The target is an XRE family transcriptional regulator.

Target sequence: MDSASELRERVKTMRRSAMAAALRNINLHVFKSKASAKQLSEYVADRLEVEPIEVRLWLIGEGVPESHVAGLLAVLNENSVWARHQLLPSERLAKAYEEDLYA

Starting minibinder sequence: MDELEKIISGSGGDKSMSQLIDEFFKLLWEDFLKKYEKMDLKKKIKVVKKFRKLLKGFKEEGVKSPVLDEVMEKAKELEEEAKKAA

The two are predicted to dock like this:
């Protein structure tokens, strides 16, 4: 396996882990750690105006898409202090490594 | 449903976010160095400057990692070495 492919898989793993941490944070602060994964998916989906299946796919896929980062941060920051980097890594920085560095 | 609950809970020995971040930068450094060592001097100077900019970008986003700090220091040393050889 080449190192670029391994780096891409690490980025996806980090983004999935960040999405899971975001849901845990919401569960803690909004639901007193009593919500199911289904309830968390539905809550976030309602707030972001997406379908619950999309939220679940983020959790097993590549984390929150760039188009929804600001929305998810707004939800998190109602009860916490989250910065953009905590949903890391940024697609822009990962893309710069792949496209710009060795050109 | 149990798979999603498990993923969200993080139970079962999953690596921490801090650990994942450290491992990412270790891999990034290993990949960079492997390619860098094969470059001629002119390319080395150009590429290491770009690599340092990339690392600074991660820090500017607020990423905290001892490994990132180590890689930034090593990259600075590589740039200094390449400029002296020029």
């Amino acid at each position: 396996m080449d190192s670029a492919s391994e780096l891409r898989e690490r980025v996806k793993t980090m983004r999935r882990s960040a999405m899971a941490a975001a849901l845990r944070n919401i569960n803690l602060h909004v639901f007193k750690s009593k919500a199911s994964a289904k309830q968390l998916s539905e809550y976030v989906a309602d707030r972001l105006e997406v379908e619950p299946i999309e939220v679940r796919l983020w959790l097993i896929g590549e984390g929150v898409p760039e188009s929804h980062v600001a929305g998810l941060l707004a939800v998190l920051n109602e009860n916490s202090v989250w910065a953009r980097h905590q949903l890391l890594p940024s697609e822009r920085l990962a893309k710069a490594y792949e496209e710009d560095l060795y050109a | 449903m149990d798979e999603l609950e498990k993923i969200i809970s993080g139970s079962g020995g999953d690596k921490s976010m801090s650990q994942l971040i450290d491992e990412f930068f270790k891999l990034l450094w290993e990949d960079f160095l492997k390619k860098y060592e094969k470059m001629d001097l002119k390319k080395k100077i150009k590429v290491v400057k770009k690599f340092r900019k990339l690392l600074k970008g991660f820090k500017e986003e607020g990423v905290k990692s001892p490994v990132l700090d180590e890689v930034m220091e090593k990259a600075k040393e590589l740039e200094e070495e390449a400029k002296k050889a020029a």

All structures here were modeled, so every effect on binding is a prediction rather than a measurement.

## Mutant 1: E23D and K35A

Together, E23D and K35A were computed to be unfavorable. In the starting binder, Glu23 formed a salt bridge with the target's Arg10, and Lys35 lay against the target's Tyr102. Both edits shortened a side chain that reached the target, but the mutant could not be docked with confidence, and either could have been responsible. The starting sequence remained the working design.

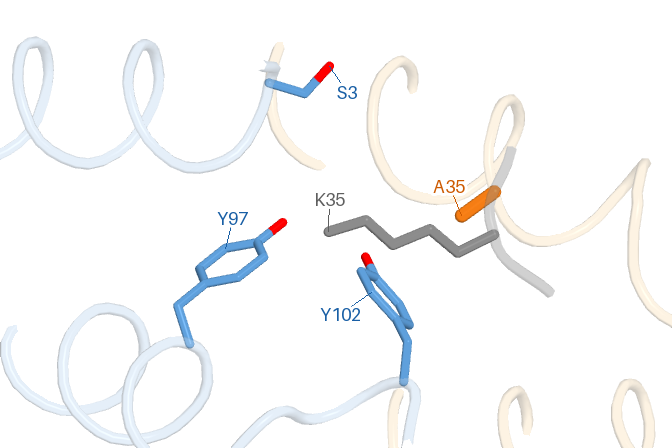
K35A near the target's Ser3, Tyr97 and Tyr102, with the old side chain in gray, the new one in orange and target residues in blue. Throughout, dashed lines are the polar contacts of just the one model drawn; a bond that most other predictions lack is treated as absent in the text.

## Mutant 2: K46P

K46P was computed to be roughly neutral and was not kept. Lys46, in the binder's third helix, only grazed the target's Ala103, and proline made no consistent contact. There was little interface to lose here, although proline generally risks disrupting a helix.

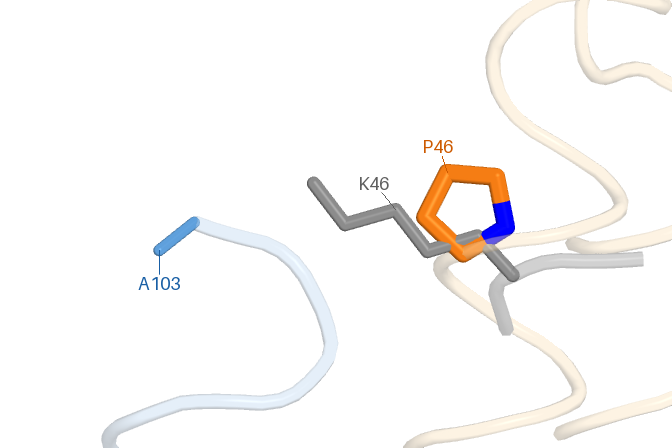
K46P beside the target's Ala103.

## Mutant 3: L27M and G57Y

The combination of L27M and G57Y was computed to be unfavorable and was dropped. The binder's Leu27 had rested on the target's Glu6 and Leu7, while Gly57 just brushed the target's Leu93. No reliable pose emerged to show whether the flexible methionine or the much larger tyrosine was at fault.

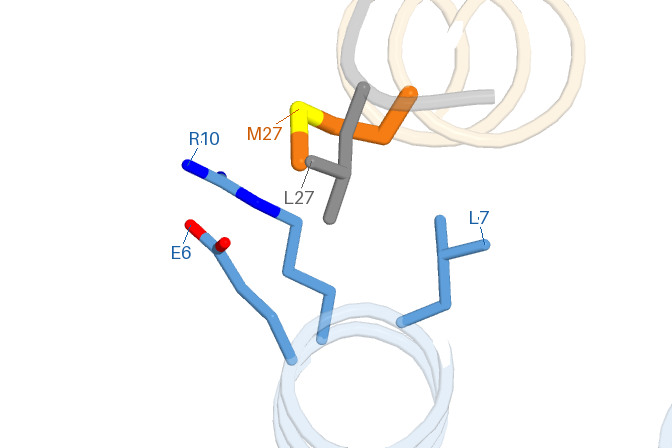
L27M with the target's Glu6, Leu7 and Arg10.

## Mutant 4: I21K and V63Q

I21K with V63Q was computed to be favorable, and this mutant became the working design. Ile21, in the binder's second helix, had lightly touched the target's Met14; lysine did the same and also reached the target's His85. In a binder loop, Val63 had packed against the target's Leu88, whereas glutamine skimmed His85, Leu88 and Pro89. Polar side chains may suit these marginal positions, but such faint contacts explain little and single out neither edit.

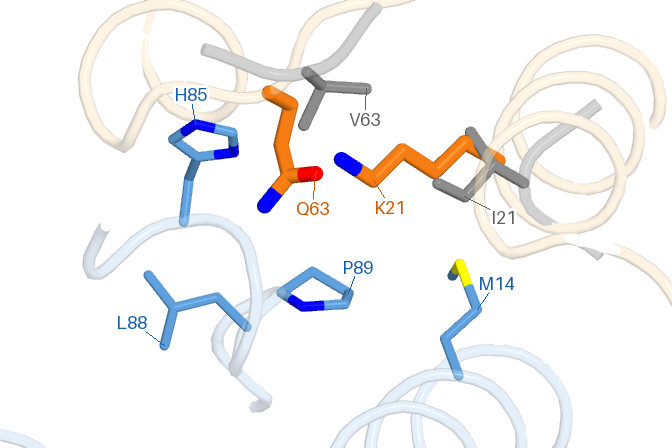
V63Q and I21K near the target's Met14, His85, Leu88 and Pro89.

## Mutant 5: L20I and D31E

Though chemically conservative, L20I and D31E were computed to be strongly unfavorable as a pair and were discarded. In the binder's second helix, Leu20 had packed on the target's Met14, and Asp31 had hydrogen-bonded to the target's Ser3 and Tyr97. Isoleucine moves a branch closer to the backbone and glutamate adds length, so either might have spoiled a close fit. The model offered no dependable pose to check.

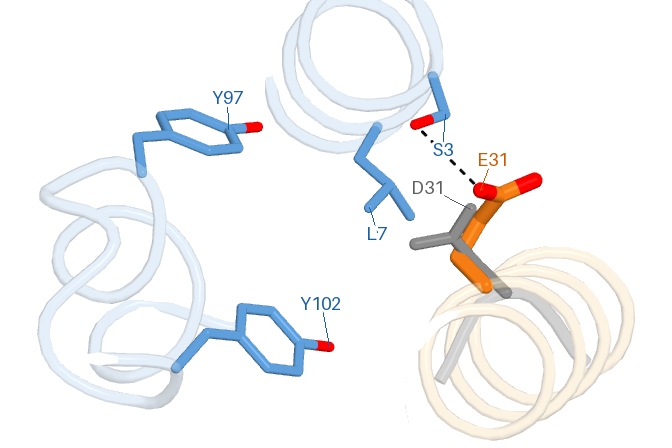
D31E among the target's Ser3, Leu7, Tyr97 and Tyr102.

## Mutant 6: K35E and F58T

A large unfavorable effect was computed for K35E with F58T, and neither was retained. The first edit reversed the charge of the binder residue lying on the target's Tyr102. The second removed a ring in the binder's third helix that had covered the target's Pro89 and Leu93. Either loss could have mattered, and the mutant's placement was too uncertain to say more.

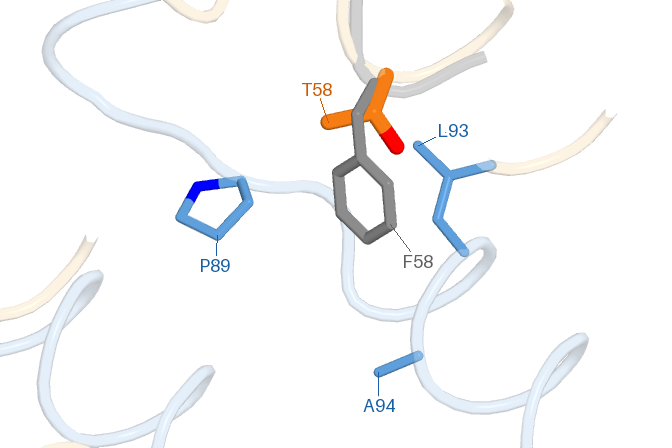
F58T near the target's Pro89, Leu93 and Ala94, with the mutant laid onto the earlier design's pose.

## Mutant 7: L20Y

On its own, L20Y was computed to be unfavorable, so leucine stayed. The binder's Leu20 had contacted the target's Met14, and tyrosine spread across Thr13, Met14 and Ser17. Broader contact did not help, which suggests that this spot depends on side-chain shape more than on coverage.

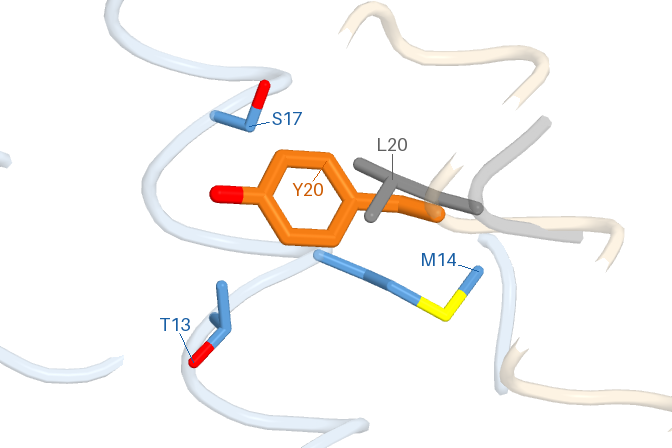
L20Y against the target's Thr13, Met14 and Ser17.

## Mutant 8: F58Y

F58Y was computed to be favorable and joined the working design. The binder's Phe58 had packed on the target's Pro89 and Leu93. Tyrosine preserved the ring and the Leu93 contact, left Pro89, and formed a hydrogen bond to the backbone of the target's Ala94. A hydroxyl lets a ring engage polar atoms beside a hydrophobic patch, though the modeled bond alone does not establish the cause of the gain.

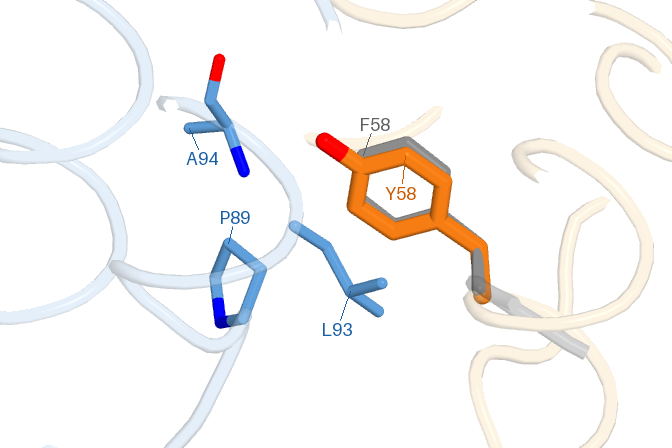
F58Y with the target's Pro89, Leu93 and Ala94.

## Mutant 9: K50V and G62T

The computed effect of K50V and G62T was about neutral, leaving the working design as it was. The binder's Lys50 had lain on the target's Leu101, while valine only grazed Asp100. In the binder's loop, threonine lost the backbone hydrogen bond that Gly62 made to the target's His85. New packing by the binder's Asp31 on the target's Leu7, and by its Glu61 on His85, may have offset these losses.

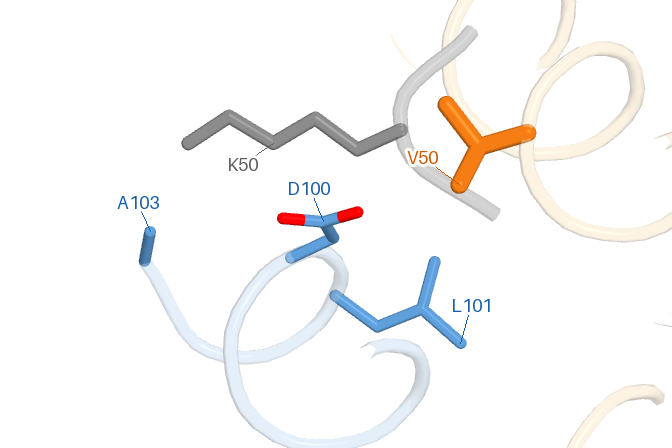
K50V near the target's Asp100, Leu101 and Ala103.

## Mutant 10: K35S

The single edit K35S was computed to be strongly unfavorable and was rejected. The binder's Lys35 had packed on the target's Tyr102, but serine held no lasting contact. Farther away, the binder's Ile8 also lost its packing on the target's Arg24. Lysine's long, flexible chain, ending in a positive charge, probably suits the aromatic ring in a way that serine cannot match.

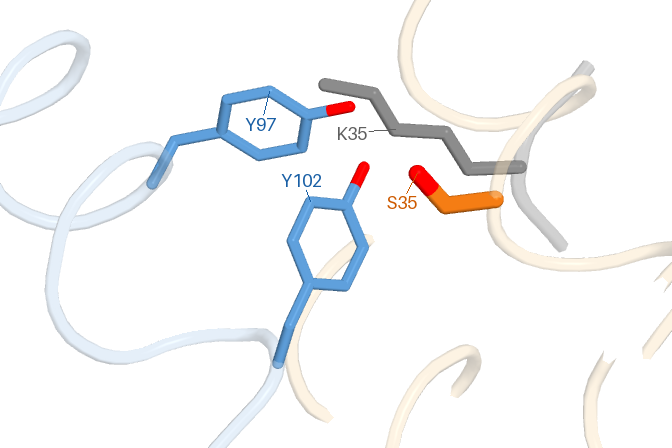
K35S with the target's Tyr97 and Tyr102.

## Mutant 11: I8W

I8W proved highly unfavorable in the computation and was not kept. Ile8, in the binder's first helix, had nestled among the target's Leu23, Arg24, Ala37, Leu40 and Leu59, with a backbone hydrogen bond to Arg24. Tryptophan reached the target's Asn27 but gave up Ala37, Leu59 and that bond. The binder's Met1 and Glu5 also lost contacts around the target's Ser36 and Ala37, suggesting that the ring was too bulky for the pocket and displaced the helix.

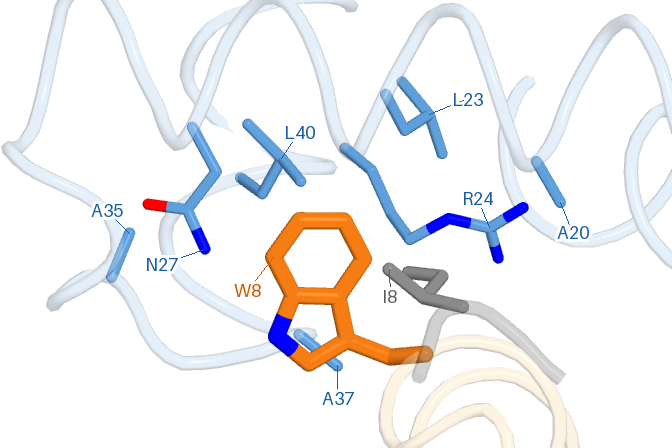
I8W among the target's Ala20, Leu23, Arg24, Asn27, Ala35, Ala37 and Leu40.

## Mutant 12: K35F

K35F was computed to be very unfavorable, and lysine was retained. A ring in place of the binder's Lys35 might in principle have stacked on the target's Tyr102, but no convincing complex was found. Taken with the serine result, this suggests that hydrophobic bulk is no substitute for lysine's combination of reach, flexibility and charge.

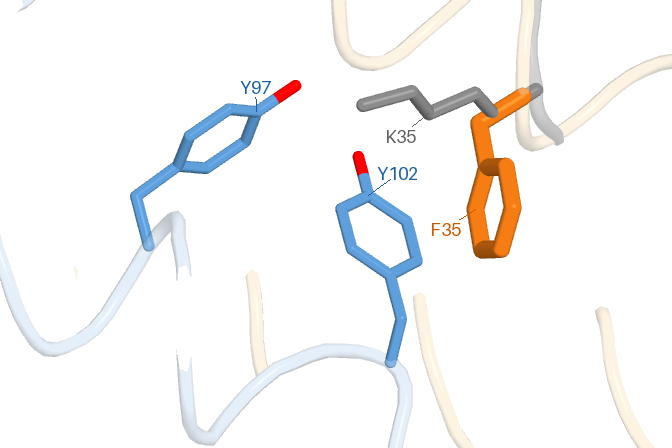
K35F near the target's Tyr97 and Tyr102, with the mutant laid onto the earlier design's pose.

## Mutant 13: L20V and F32N

Combining L20V with F32N had a strongly unfavorable computed effect, and both were discarded. At binder position 20, valine kept the target's Met14 but lost Thr13. At position 32, asparagine still hydrogen-bonded to the target's Tyr97 but lacked phenylalanine's packing on Leu101 and Tyr102. Both edits removed hydrophobic surface, a plausible cause that cannot be apportioned between them.

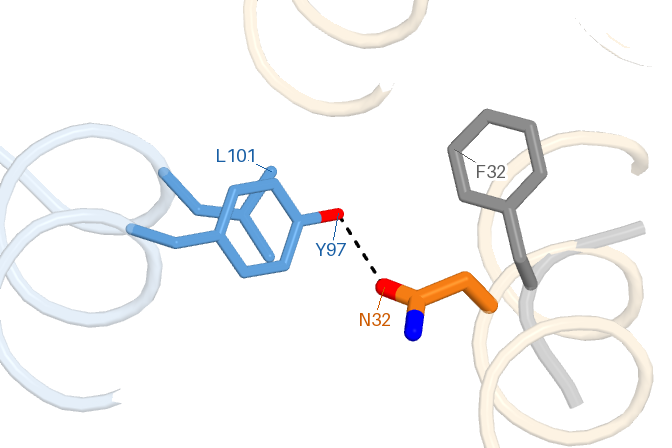
F32N with the target's Tyr97 and Leu101, with the old binder laid onto the new pose.

## Mutant 14: F24Y and F25H

F24Y and F25H were together computed to be favorable, and both entered the working design. In the binder's second helix, Phe24 had packed on the target's Leu7, Val11 and Met14. Tyrosine held these and extended to Ser90, Leu93 and Ala94. The binder's Phe25 had made no consistent contact, whereas histidine brushed the target's Ser90 and Leu93.

The binder's Met17 and Leu28 also gained packing on the target's Pro89 and Leu93, respectively, and its Lys15 no longer sat near the target's like-charged Arg10. The more polar rings may have helped the helix span both target surfaces, though neither edit was tested alone.

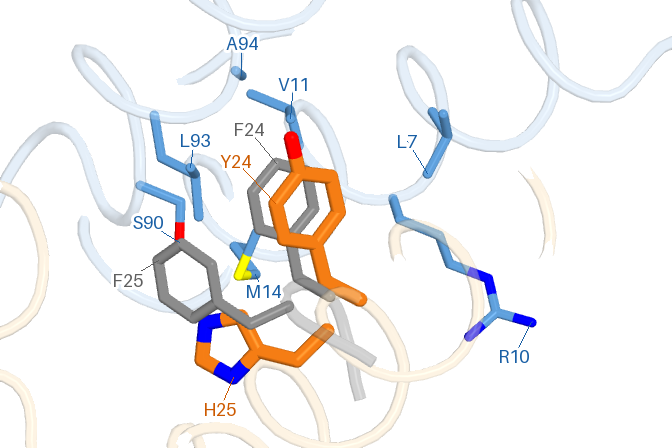
F24Y and F25H among the target's Leu7, Arg10, Val11, Met14, Ser90, Leu93 and Ala94.

## Mutant 15: L20T

L20T was computed to be sharply unfavorable and was dropped. Like the binder's Leu20, threonine touched the target's Thr13 and Met14, and it added Arg10. However, the binder's Lys15 again approached that positive arginine, and its Tyr24 lost the target's Ala94. A small, polar side chain probably could not reproduce leucine's hydrophobic fit, even with the same neighbors.

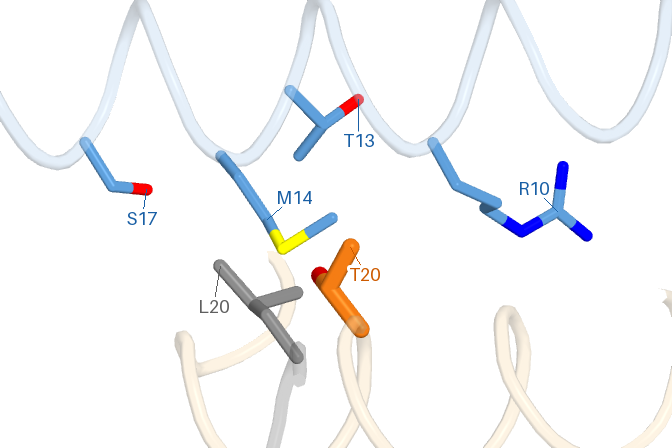
L20T beside the target's Arg10, Thr13, Met14 and Ser17.

## Mutant 16: E5D and L27W

Little change was computed for E5D with L27W, so the working design stood. In the binder's first helix, Asp5 kept glutamate's hydrogen bond to the backbone of the target's Ala37 but lost the packing on Ser36 and Ala37. The binder's Trp27 added the target's Ser3 and Leu7 to leucine's contacts with Glu6 and Arg10. Meanwhile, the salt bridge from the binder's Glu23 to Arg10 disappeared, so gains and losses may have canceled.

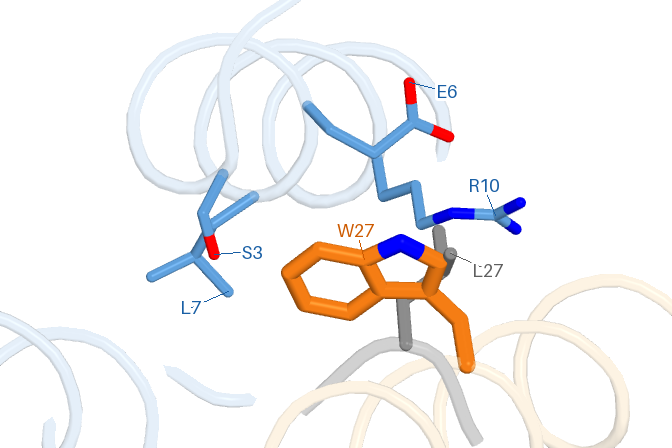
L27W against the target's Ser3, Glu6, Leu7 and Arg10.

## Mutant 17: Y58F

The reversion Y58F was computed to be essentially neutral, and tyrosine stayed. The binder's Tyr58 now hydrogen-bonded to the target's Ser90. Phenylalanine lost that bond but kept the packing on Ser90 and Leu93. In this background the ring seemed to matter more than the hydroxyl, a reminder that an edit's earlier benefit may not persist as other residues change.

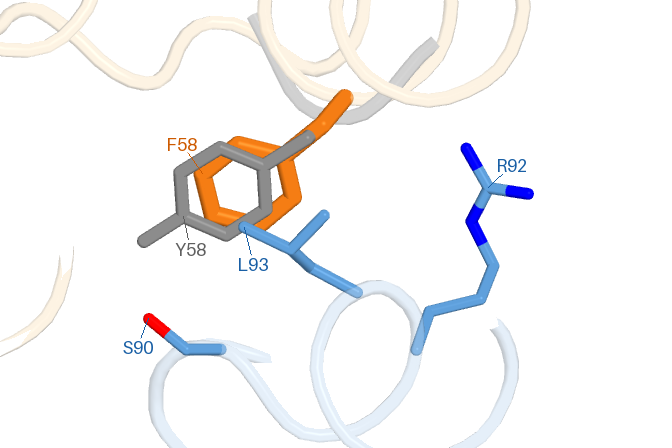
Y58F with the target's Ser90, Arg92 and Leu93.

## Mutant 18: E23Q and F32W

The pair E23Q and F32W was computed to be unfavorable and was not adopted. Without its negative charge, binder residue 23 went from a salt bridge with the target's Arg10 to a glancing contact. The binder's Trp32 still packed on the target's Tyr97 but lost Leu101 and the backbone hydrogen bond to Tyr97, and neighboring Asp31 lost its own bond to that tyrosine. Either the missing charge or the larger ring could account for the decline.

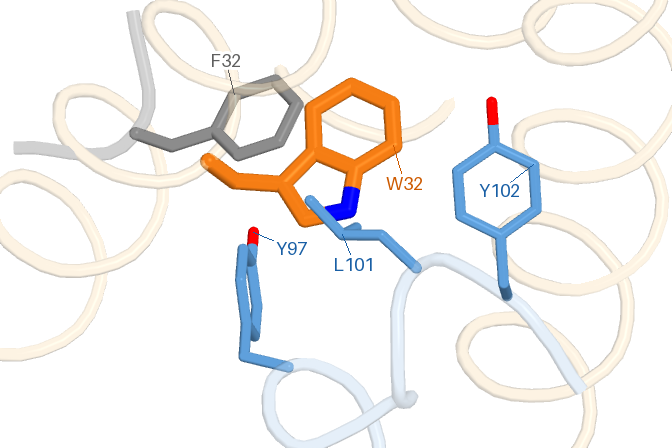
F32W near the target's Tyr97, Leu101 and Tyr102.

## Mutant 19: L28F

L28F was computed to be favorable and was carried forward. Leu28, in the binder's second helix, had packed on the target's Leu7, Leu93 and Tyr97; phenylalanine exchanged Leu7 for Leu101. Nearby, the binder's His25 gained a hydrogen bond to the target's Ser90, and its Phe32 shifted from the target's Tyr97 to Tyr102. The larger, flat side chain probably filled this hydrophobic patch more fully.

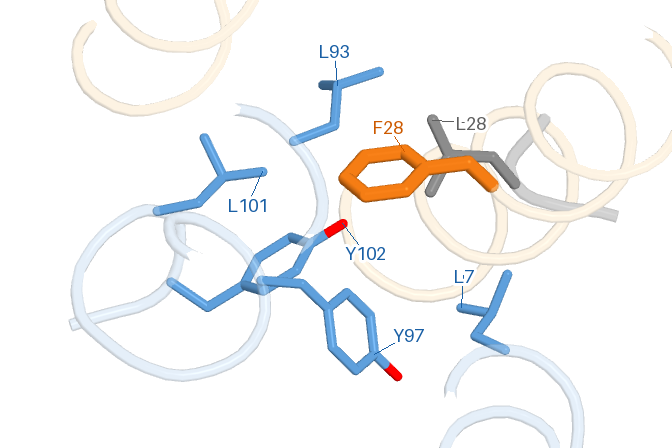
L28F among the target's Leu7, Leu93, Tyr97, Leu101 and Tyr102.

## The final design and what the target wants

Mutant 19 was the best design overall, carrying I21K, F24Y, F25H, L28F, F58Y and V63Q. It was computed to be far more favorable than the start, with a confidently predicted interface.

Final sequence: MDELEKIISGSGGDKSMSQLKDEYHKLFWEDFLKKYEKMDLKKKIKVVKKFRKLLKGYKEEGQKSPVLDEVMEKAKELEEEAKKAA

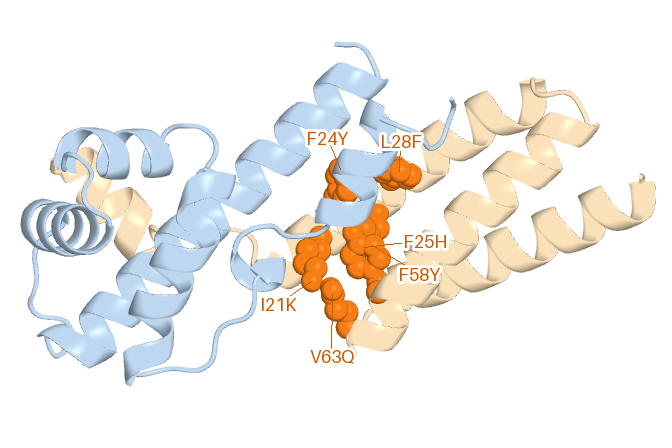
The whole final complex, with the target in pale blue, the binder in pale orange and the side chains that differ from the start as orange spheres.

The predictions favored rings at the center of the interface. The binder's Tyr24 covered the target's Leu7, Val11 and Met14, while its Phe28 and Tyr58 packed on the target's Leu93. Tyrosine and phenylalanine ultimately served about equally at binder position 58. Polar residues at binder positions 21, 25 and 63 were part of favorable pairs, though their individual worth remained unknown.

Elsewhere, the predictions favored keeping specific shapes. The binder needed a compact hydrophobic Ile8 in the pocket around the target's Leu23 and Leu40, Leu20 against the target's Met14, and a long, flexible Lys35 beside the target's Tyr102. The case for keeping the binder's Glu23 opposite Arg10, Asp31 between Ser3 and Tyr97, and Phe32 on Tyr102 was weaker, because those positions were only changed in pairs.

On the computed evidence, a binder should avoid tryptophan at position 8, smaller or bulkier replacements for Leu20, and short or aromatic substitutes for Lys35. Touching more of this target was not enough; the favored designs extended the central packing while leaving those close fits intact.